# Editing a minibinder against Deinococcus radiodurans DR_2585

The target is the uncharacterized protein DR_2585 from Deinococcus radiodurans.

Target sequence: MSHTHFDLTALPQSARYKLLTATVVPRPIAWVGTRGSGETGKLGFNLAPYSFFGLMGSEPPVVAFAPGDRADGTPKDSALNIGSGGEFTVSLVSAALAAVMNLSATDFPRGMDEAQALGIQLAPGRRVQVPHVAAAPAALECREVQTVSIGRTRIILGEVLGLWLREDAVLDAEKHHVDTAALDLVGRMGGRGTYTHTRDTFELGRLTYAQWQEQWQAREEGDHSEK

Starting binder sequence: SEFEEVREEIKAAFDEAVRILEEKGKEISDDEVNELVLKLSELNERAEEVDPELADTAKYAMFAVGTFGIGNIEKYRENVALARESFDSA

Backbone model:
């Protein structure tokens, strides 16, 4: 089987973007809520989706998302509102919310409240003062702990302080068991406006090294016994 | 003309979207909502090169479909009315 190699350092930005966003899939989606404070207080509430997003660690619990900068090099409203140590929410996106989430990526005028424009209901936070999407199957309450800038790439790292979870996804609150399938989340794929469901899953068992060694040895003995 | 071609395509797509939404009601699937939004989005992009009122028509039609999909019927009706107003002004 043959492969093609692309030297990204020899390609223009648009080609790099196309290749990477078509191959680094599925991407989880962060529907990020922010509120202006201090100098940005008059910007109000902002809601925007990002597919450069992931869970980065658990001790402490950390997520990352990369809003990037606008074409003119200035930060997006989400980044301006958060700043250093700022609070934000991440609403996770179910199939039922995908259409309005996609519409919220529209180029609204700076400072416009996307949730109000699209009729998206918000719920108040508990650990943060930023609201989240009320209909979201799950929402994270976060505080910025570090922002990394590499050229026009801006990566915001947030400590997760709280988790809102729709009650039908709670299998056991004391054991902290979640019905992940009930969240019905979508992921971003390559191309224009392409998403995937997360409904068709499969399981692979895990073995300890000792268990693997035992099964490997048994397979070798079986194969050799047929000689 | 390109204006009249785009105007006719937007009217057809908007009317069809409204008909489908109102016929299916709560039984419309998320995939059907997404397909309607995608079609209107492509028309919105074409309309932006042609006429701002036609572009607004497609935009409000997209918002109508999206808000219907999340069950906000009041916002849906508001967006339908805005789409019709924009279309009549084009």
């Amino acid at each position: 089987m043959s492969h093609t190699h692309f030297d990204l350092t020899a390609l223009p930005q648009s080609a790099r973007y196309k290749l990477l966003t078509a191959t680094v899939v599925p991407r989880p989606i962060a529907w990020v809520g922010t509120r202006g404070s201090g100098e940005t207080g008059k910007l109000g509430f902002n809601l925007a989706p990002y597919s450069f997003f992931g869970l980065m660690g658990s001790e402490p619990p950390v997520v990352a998302f990369a809003p990037g900068d606008r074409a003119d090099g200035t930060p997006k409203d989400s980044a301006l509102n958060i700043g250093s140590g700022g609070e934000f929410t991440v609403s996770l996106v179910s199939a039922a919310l995908a259409a309005v989430m996609n519409l919220s990526a529209t180029d609204f005028p700076r400072g416009m409240d996307e949730a109000q424009a699209l009729g998206i209901q918000l719920a108040p936070g508990r650990r943060v003062q930023v609201p989240h999407v009320a209909a979201a199957p799950a929402a994270l309450e976060c505080r910025e702990v570090q922002t990394v800038s590499i050229g026009r790439t801006r990566i915001i790292l947030g400590e997760v302080l709280g988790l809102w979870l729709r009650e039908d996804a709670v299998l056991d609150a004391e054991k902290h068991h979640v019905d992940t399938a009930a969240l019905d989340l979508v992921g971003r794929m390559g191309g224009r406006g392409t998403y995937t469901h997360t409904r068709d899953t499969f399981e692979l068992g895990r073995l300890t090294y000792a268990q693997w060694q035992e099964q490997w040895q048994a397979r070798e003995e079986g194969d050799h016994s047929e000689k | 003309s390109e204006f009249e071609e785009v105007r006719e395509e937007i009217k057809a797509a908007f009317d069809e979207a409204v008909r489908i939404l109102e016929e299916k009601g709560k039984e419309i699937s998320d995939d059907e909502v997404n397909e309607l939004v995608l079609k209107l989005s492509e028309l919105n992009e074409r309309a932006e090169e042609v006429d701002p009122e036609l572009a607004d028509t497609a935009k409000y039609a997209m918002f109508a479909v999206g808000t219907f999909g999340i069950g906000n019927i009041e916002k849906y009706r508001e967006n339908v009315a805005l789409a019709r107003e924009s279309f009549d002004s084009a």

Structures and outcomes are computed, not measured, with each effect reflecting how a predicted interface scores.

## The start of binder helix 2

D30N+P52E scores about level with the starting design, which remains the incumbent. Binder Asp30, in helix 2, rests against target Ala95 and Ala96, near the like-charged Asp184. Asparagine would remove that repulsion, but the edited binder cannot be placed reliably.

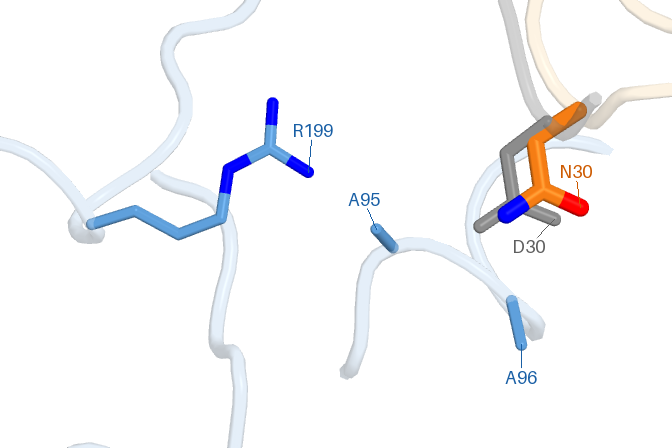
D30N near target Ala95, Ala96 and Arg199, with the old side chain gray, the new one orange and target residues blue. Here and below, any dashes link polar atoms that lie close in one sampled model; some don't hold up in repeat predictions, and the text doesn't count them.

F14L+D30N+N72Q+S86A underperforms the incumbent in silico. Binder Phe14 and Ser86 have no steady target contact to lose, whereas loop residue Asn72 hydrogen-bonds to the backbone of target Gly119. A longer glutamine might disturb that bond, though the new complex is too uncertain to tell.

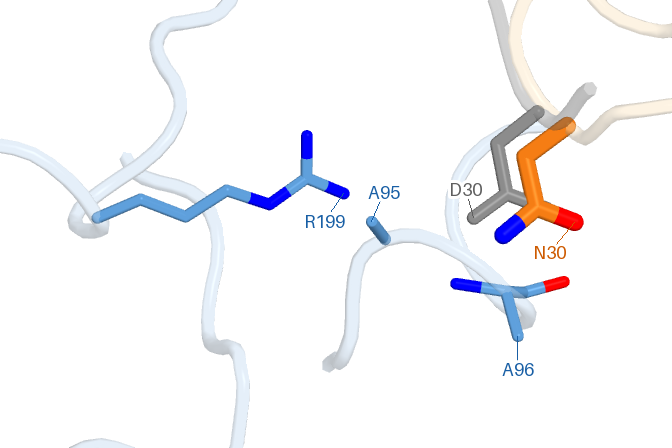
D30N beside target Ala95, Ala96 and Arg199.

E27G+D30H+G66A+S86A is predicted to bind more tightly and becomes the incumbent. Binder His30 stays against target Ala95 and Ala96, removes the negative charge near Asp184 and hydrogen-bonds to Arg199. In binder helix 3, Ala66 settles onto target Ala99 and Val100, which glycine only grazes. Charge relief and the added methyl are both plausible causes, since the other two positions make no steady target contact.

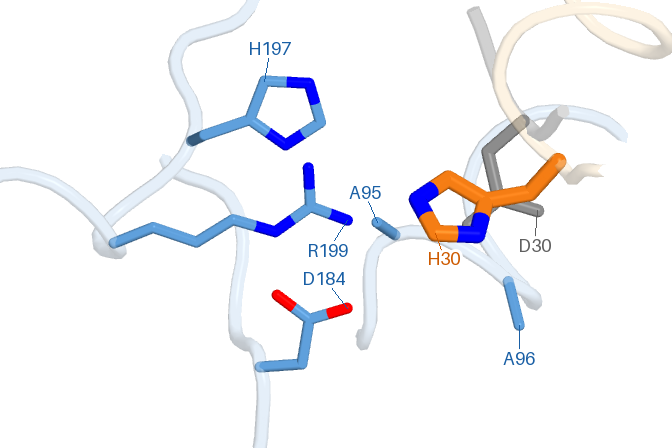
D30H among target Ala95, Ala96, Asp184, His197 and Arg199.

N34I+N44V+P52K scores below the incumbent. Beforehand, binder Asn34 and Asn44 in helix 2 only brush target Ala95, Ala99 and Phe108, and Pro52 in helix 3 skims target Arg110. With no dependable model of the new complex, the loss is unexplained.

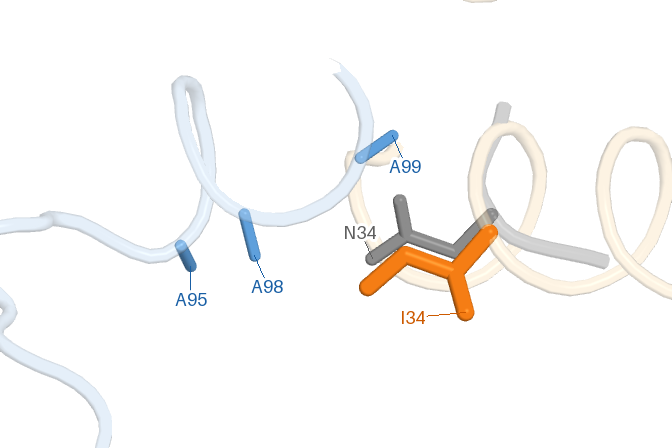
N34I next to target Ala95, Ala98 and Ala99.

## Binder helix 3 and the target's Phe108 loop

N34D+N44E+K59L+M62Q leaves the score essentially unchanged and is not kept. In binder helix 3, Leu59 meets target Pro109 where lysine meets Phe108, and Gln62 keeps methionine's contact with target Leu103 but not Phe108. Binder Glu45 loses its salt bridge to target Arg192, while binder Asp56 and Lys75 gain packing that may compensate.

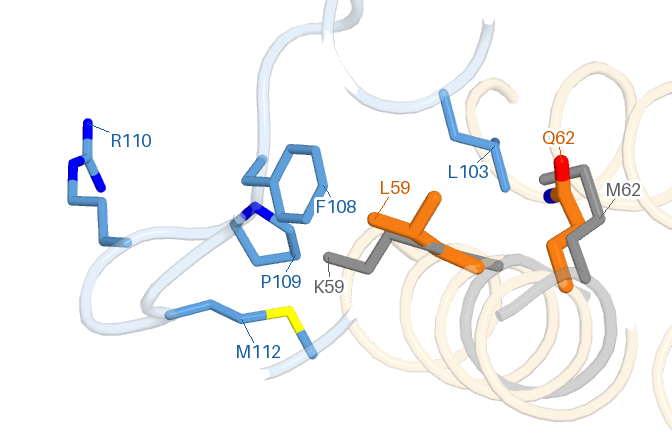
K59L+M62Q with target Leu103, Phe108, Pro109, Arg110 and Met112.

P52E+K59L ties roughly with the incumbent, which stays. Binder Glu52 forms a salt bridge with target Arg110, and Leu59 reaches target Met112 as well as Phe108. However, binder Met62 leaves target Leu103 and binder Asn72 loses its hydrogen bond, so the design appears to trade some contacts for others.

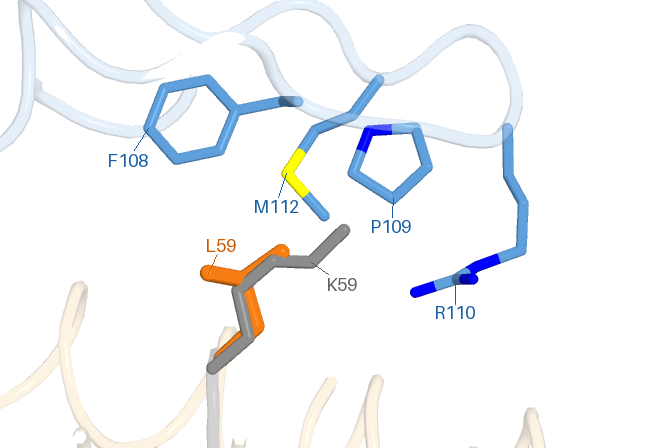
K59L alongside target Phe108, Pro109, Arg110 and Met112.

H30P+N34D+A66V+K75D is far inferior by the score, and its placement on the target is unreliable. Branched valine may crowd the spot where binder Ala66 meets target Ala99 and Val100. Aspartate also cannot donate the hydrogen bond that Lys75, in binder helix 4, gives the backbone of target Gln116. Neither explanation is tested alone.

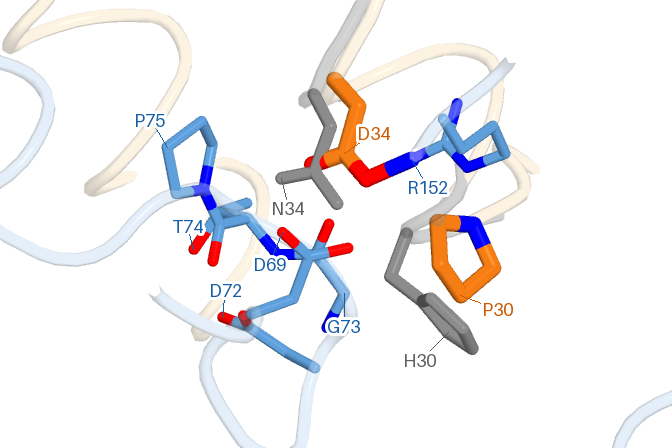
H30P+N34D, with the old binder laid onto the new pose, near target Asp69, Asp72, Gly73, Thr74, Pro75 and Arg152.

H30P+K59L scores slightly above the incumbent and replaces it. Binder Pro30 keeps the packing against target Ala95 and Ala96 but gives up histidine's bond to Arg199. Binder Asp31 now pairs with that arginine, and Asn34 hydrogen-bonds to the backbone of target Ala95. Proline often suits a helix's first turn and may position these neighbours, although binder Leu59 also adds contact with target Met112.

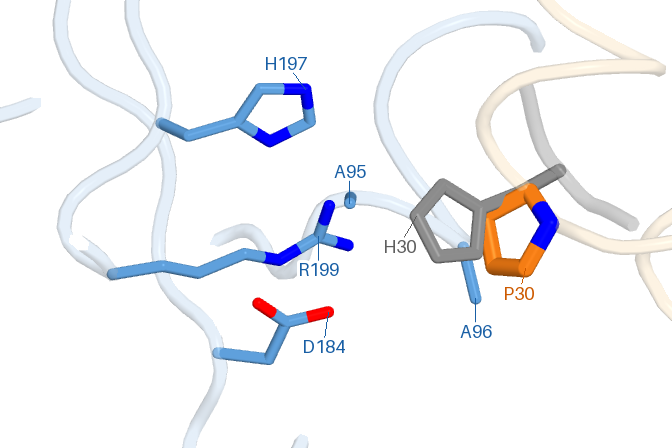
H30P among target Ala95, Ala96, Asp184, His197 and Arg199.

## Binder helices 4 and 2 along the target backbone

E53D+N79Y outperforms the incumbent in silico, and both edits are carried forward. Binder position 53, in helix 3, has no steady target contact. In helix 4, Tyr79 hydrogen-bonds to the backbone of target Ala117, just as asparagine does. Binder Leu59 and Tyr60 actually lose packing, so the contacts do not explain the gain.

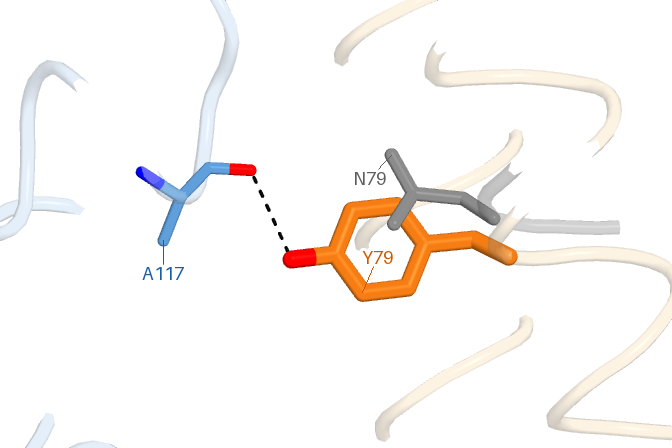
N79Y beside target Ala117.

P30N+P52E+Y79N is predicted to bind more weakly. The restored binder Asn79 fails to hold target Ala117, and Glu52 finds no steady partner. Binder Asn30 packs where proline does, but Asp31 and Asn34 lose their links to target Arg199 and Ala95. Either region could account for the decline.

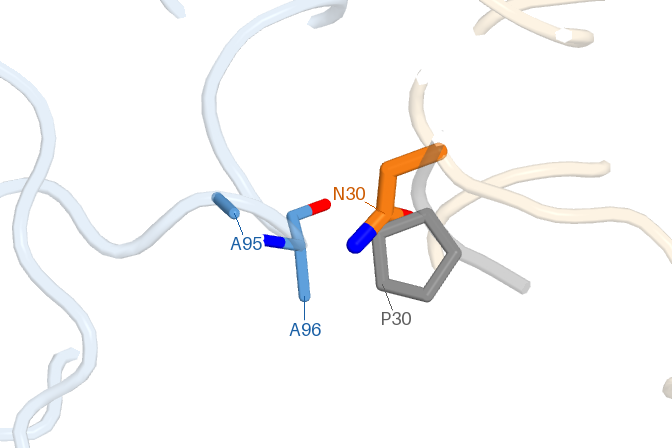
P30N against target Ala95 and Ala96.

F14L+N34Y+P52E+Y79H is expected to hurt binding. Binder His79 preserves the bond to target Ala117, while the hydrogen bond from position 34 shifts from the backbone of target Ala95 to that of Gly193. Binder Asp31 and Lys75 lose their links to target Arg199 and Gln116, which may matter more than the edits at 14 and 52, both without steady contacts.

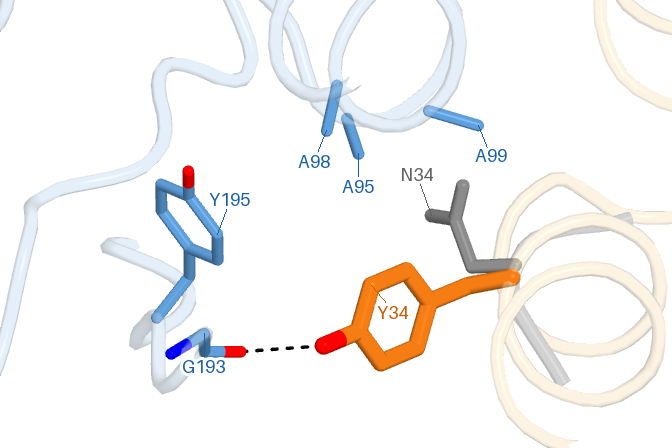
N34Y with target Ala95, Ala98, Ala99, Gly193 and Tyr195.

P30D+T67S scores far below the incumbent. Binder Asp30 returns a negative charge to the vicinity of target Asp184. In helix 3, Ser67 lacks threonine's methyl and only skims target Leu118, where threonine packs. Repulsion and lost packing probably outweigh the new contacts with target Phe108 and Arg110.

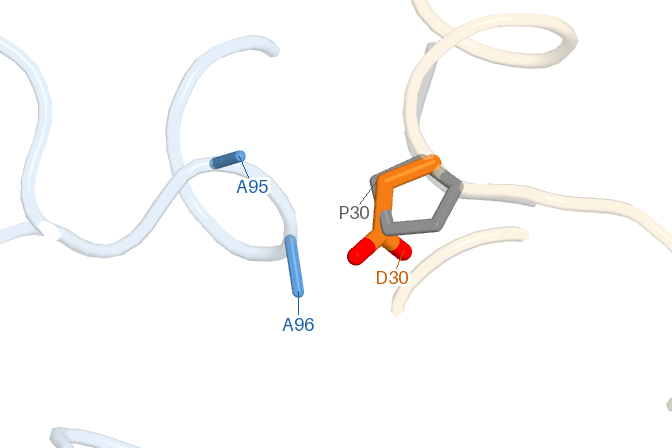
P30D next to target Ala95 and Ala96.

## The target helix around Ala99

N34I+F63L+A66F+K75L underperforms by a wide margin in silico and yields no trustworthy complex. In the incumbent, Phe63 of helix 3 spans target Leu103, Phe108 and Leu118, and Ala66 sits against target Ala99. Leucine may underfill the first site and phenylalanine overfill the second, while binder Leu75 cannot supply lysine's hydrogen bond.

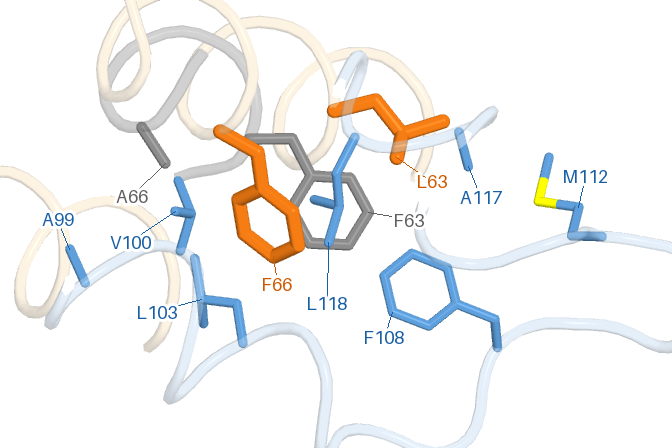
F63L+A66F amid target Ala99, Val100, Leu103, Phe108 and Leu118.

A12E+P30N is probably inferior by the score and is dropped. Binder position 12, in helix 1, makes no steady target contact. Asn30 retains proline's packing, but again the polar links to target Arg199 and Ala95 disappear, supporting the idea that proline organizes this end of helix 2.

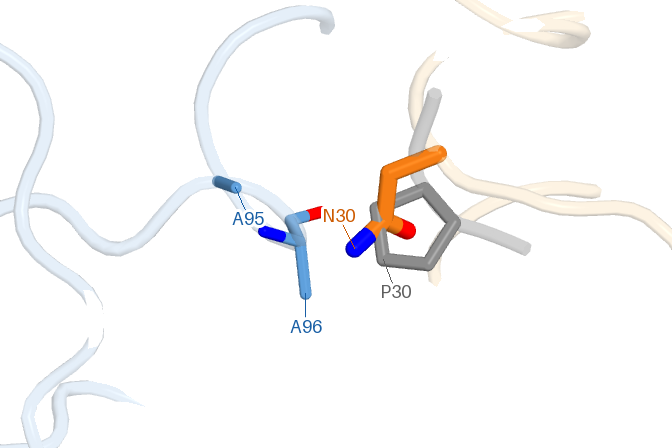
P30N beside target Ala95 and Ala96.

E45Q+A66M is predicted to bind far more weakly. Glutamine removes the charge that Glu45, in binder helix 2, pairs with target Arg192, and methionine may be too long for the space against target Ala99. The new arrangement is uncertain, and the two effects cannot be separated.

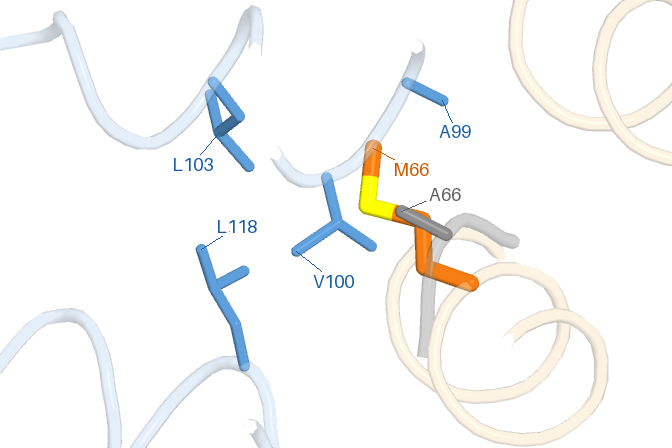
A66M with target Ala99, Val100, Leu103 and Leu118.

S29T+N34F+N72A is superior by the score and becomes the incumbent. Binder Phe34 exchanges a hydrogen bond for packing across target Ala95, Ala98 and Ala99, whose small nonpolar side chains plausibly offer a shelf for the ring. In the binder's loops, Ala72 rests on target Gly119 instead of hydrogen-bonding to it, and Thr29 makes no steady contact. The ring is a likely contributor, though not isolated.

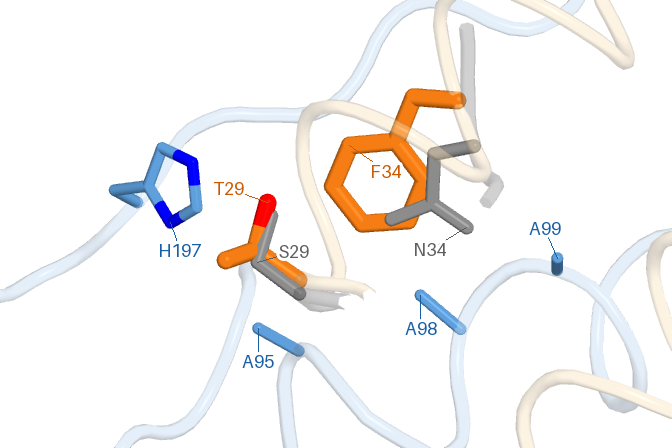
N34F+S29T near target Ala95, Ala98, Ala99 and His197.

P30T+D31E+Y79F scores below the incumbent. Binder Thr30 keeps target Ala95 but loses Ala96. Lacking a hydroxyl, binder Phe79 leans on target Leu118 instead of bonding to Ala117. These losses seem to outweigh added packing and a salt bridge from binder Glu31 to target Arg199.

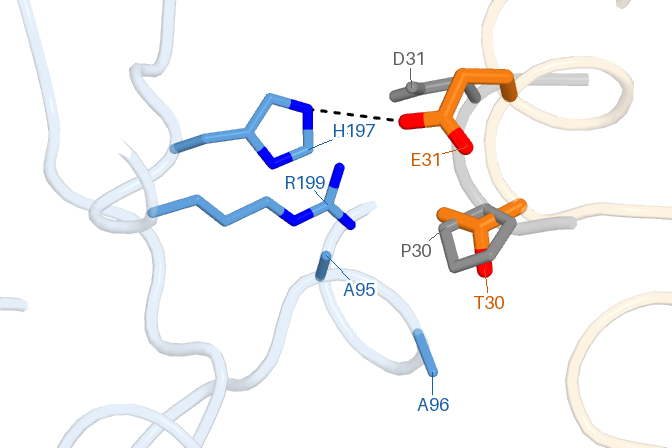
D31E+P30T with target Ala95, Ala96, His197 and Arg199.

## The whole interface

The overall best design carries E27G+S29T+D30P+N34F+E53D+K59L+G66A+N72A+N79Y+S86A. It scores far above the start, and its interface is predicted with moderate confidence.

Final binder sequence: SEFEEVREEIKAAFDEAVRILEEKGKGITPDEVFELVLKLSELNERAEEVDPDLADTALYAMFAVATFGIGAIEKYREYVALAREAFDSA

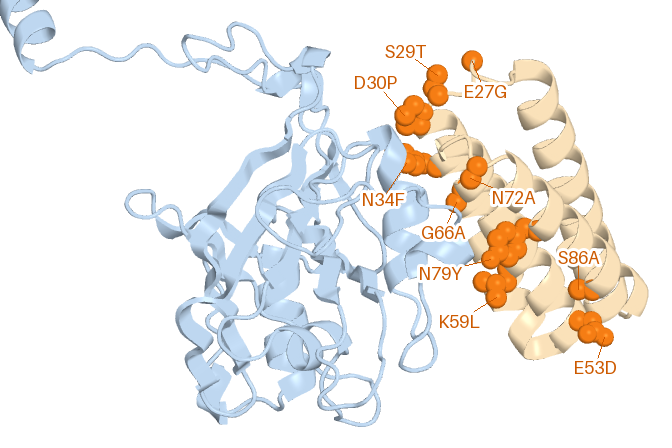
The final complex, with the target pale blue, the binder pale orange and side chains that differ from the start as orange spheres.

The predictions favor a closely fitted nonpolar face. On binder helix 2, this means proline at 30 and phenylalanine at 34, covering target Ala95, Ala96, Ala98 and Ala99. On binder helix 3, aromatic Phe63 and the methyl-bearing Thr67 cover the patch around target Leu118, small Ala66 fits against target Ala99 and Val100, and Ile70 meets target Leu97 and Val100.

Around this core, the predictions favor acidic binder residues at 31 and 45, facing target His197 and Arg192, and hydrogen-bond donors such as Lys75 and Tyr79, facing the backbone of target Gln116 and Ala117. They disfavor negative charge at binder position 30, side chains larger than alanine at 66, and trimming Phe63 or Thr67, while extra salt bridges to target Arg110 bring no evident benefit. Because every design combines edits, each of these preferences remains an inference.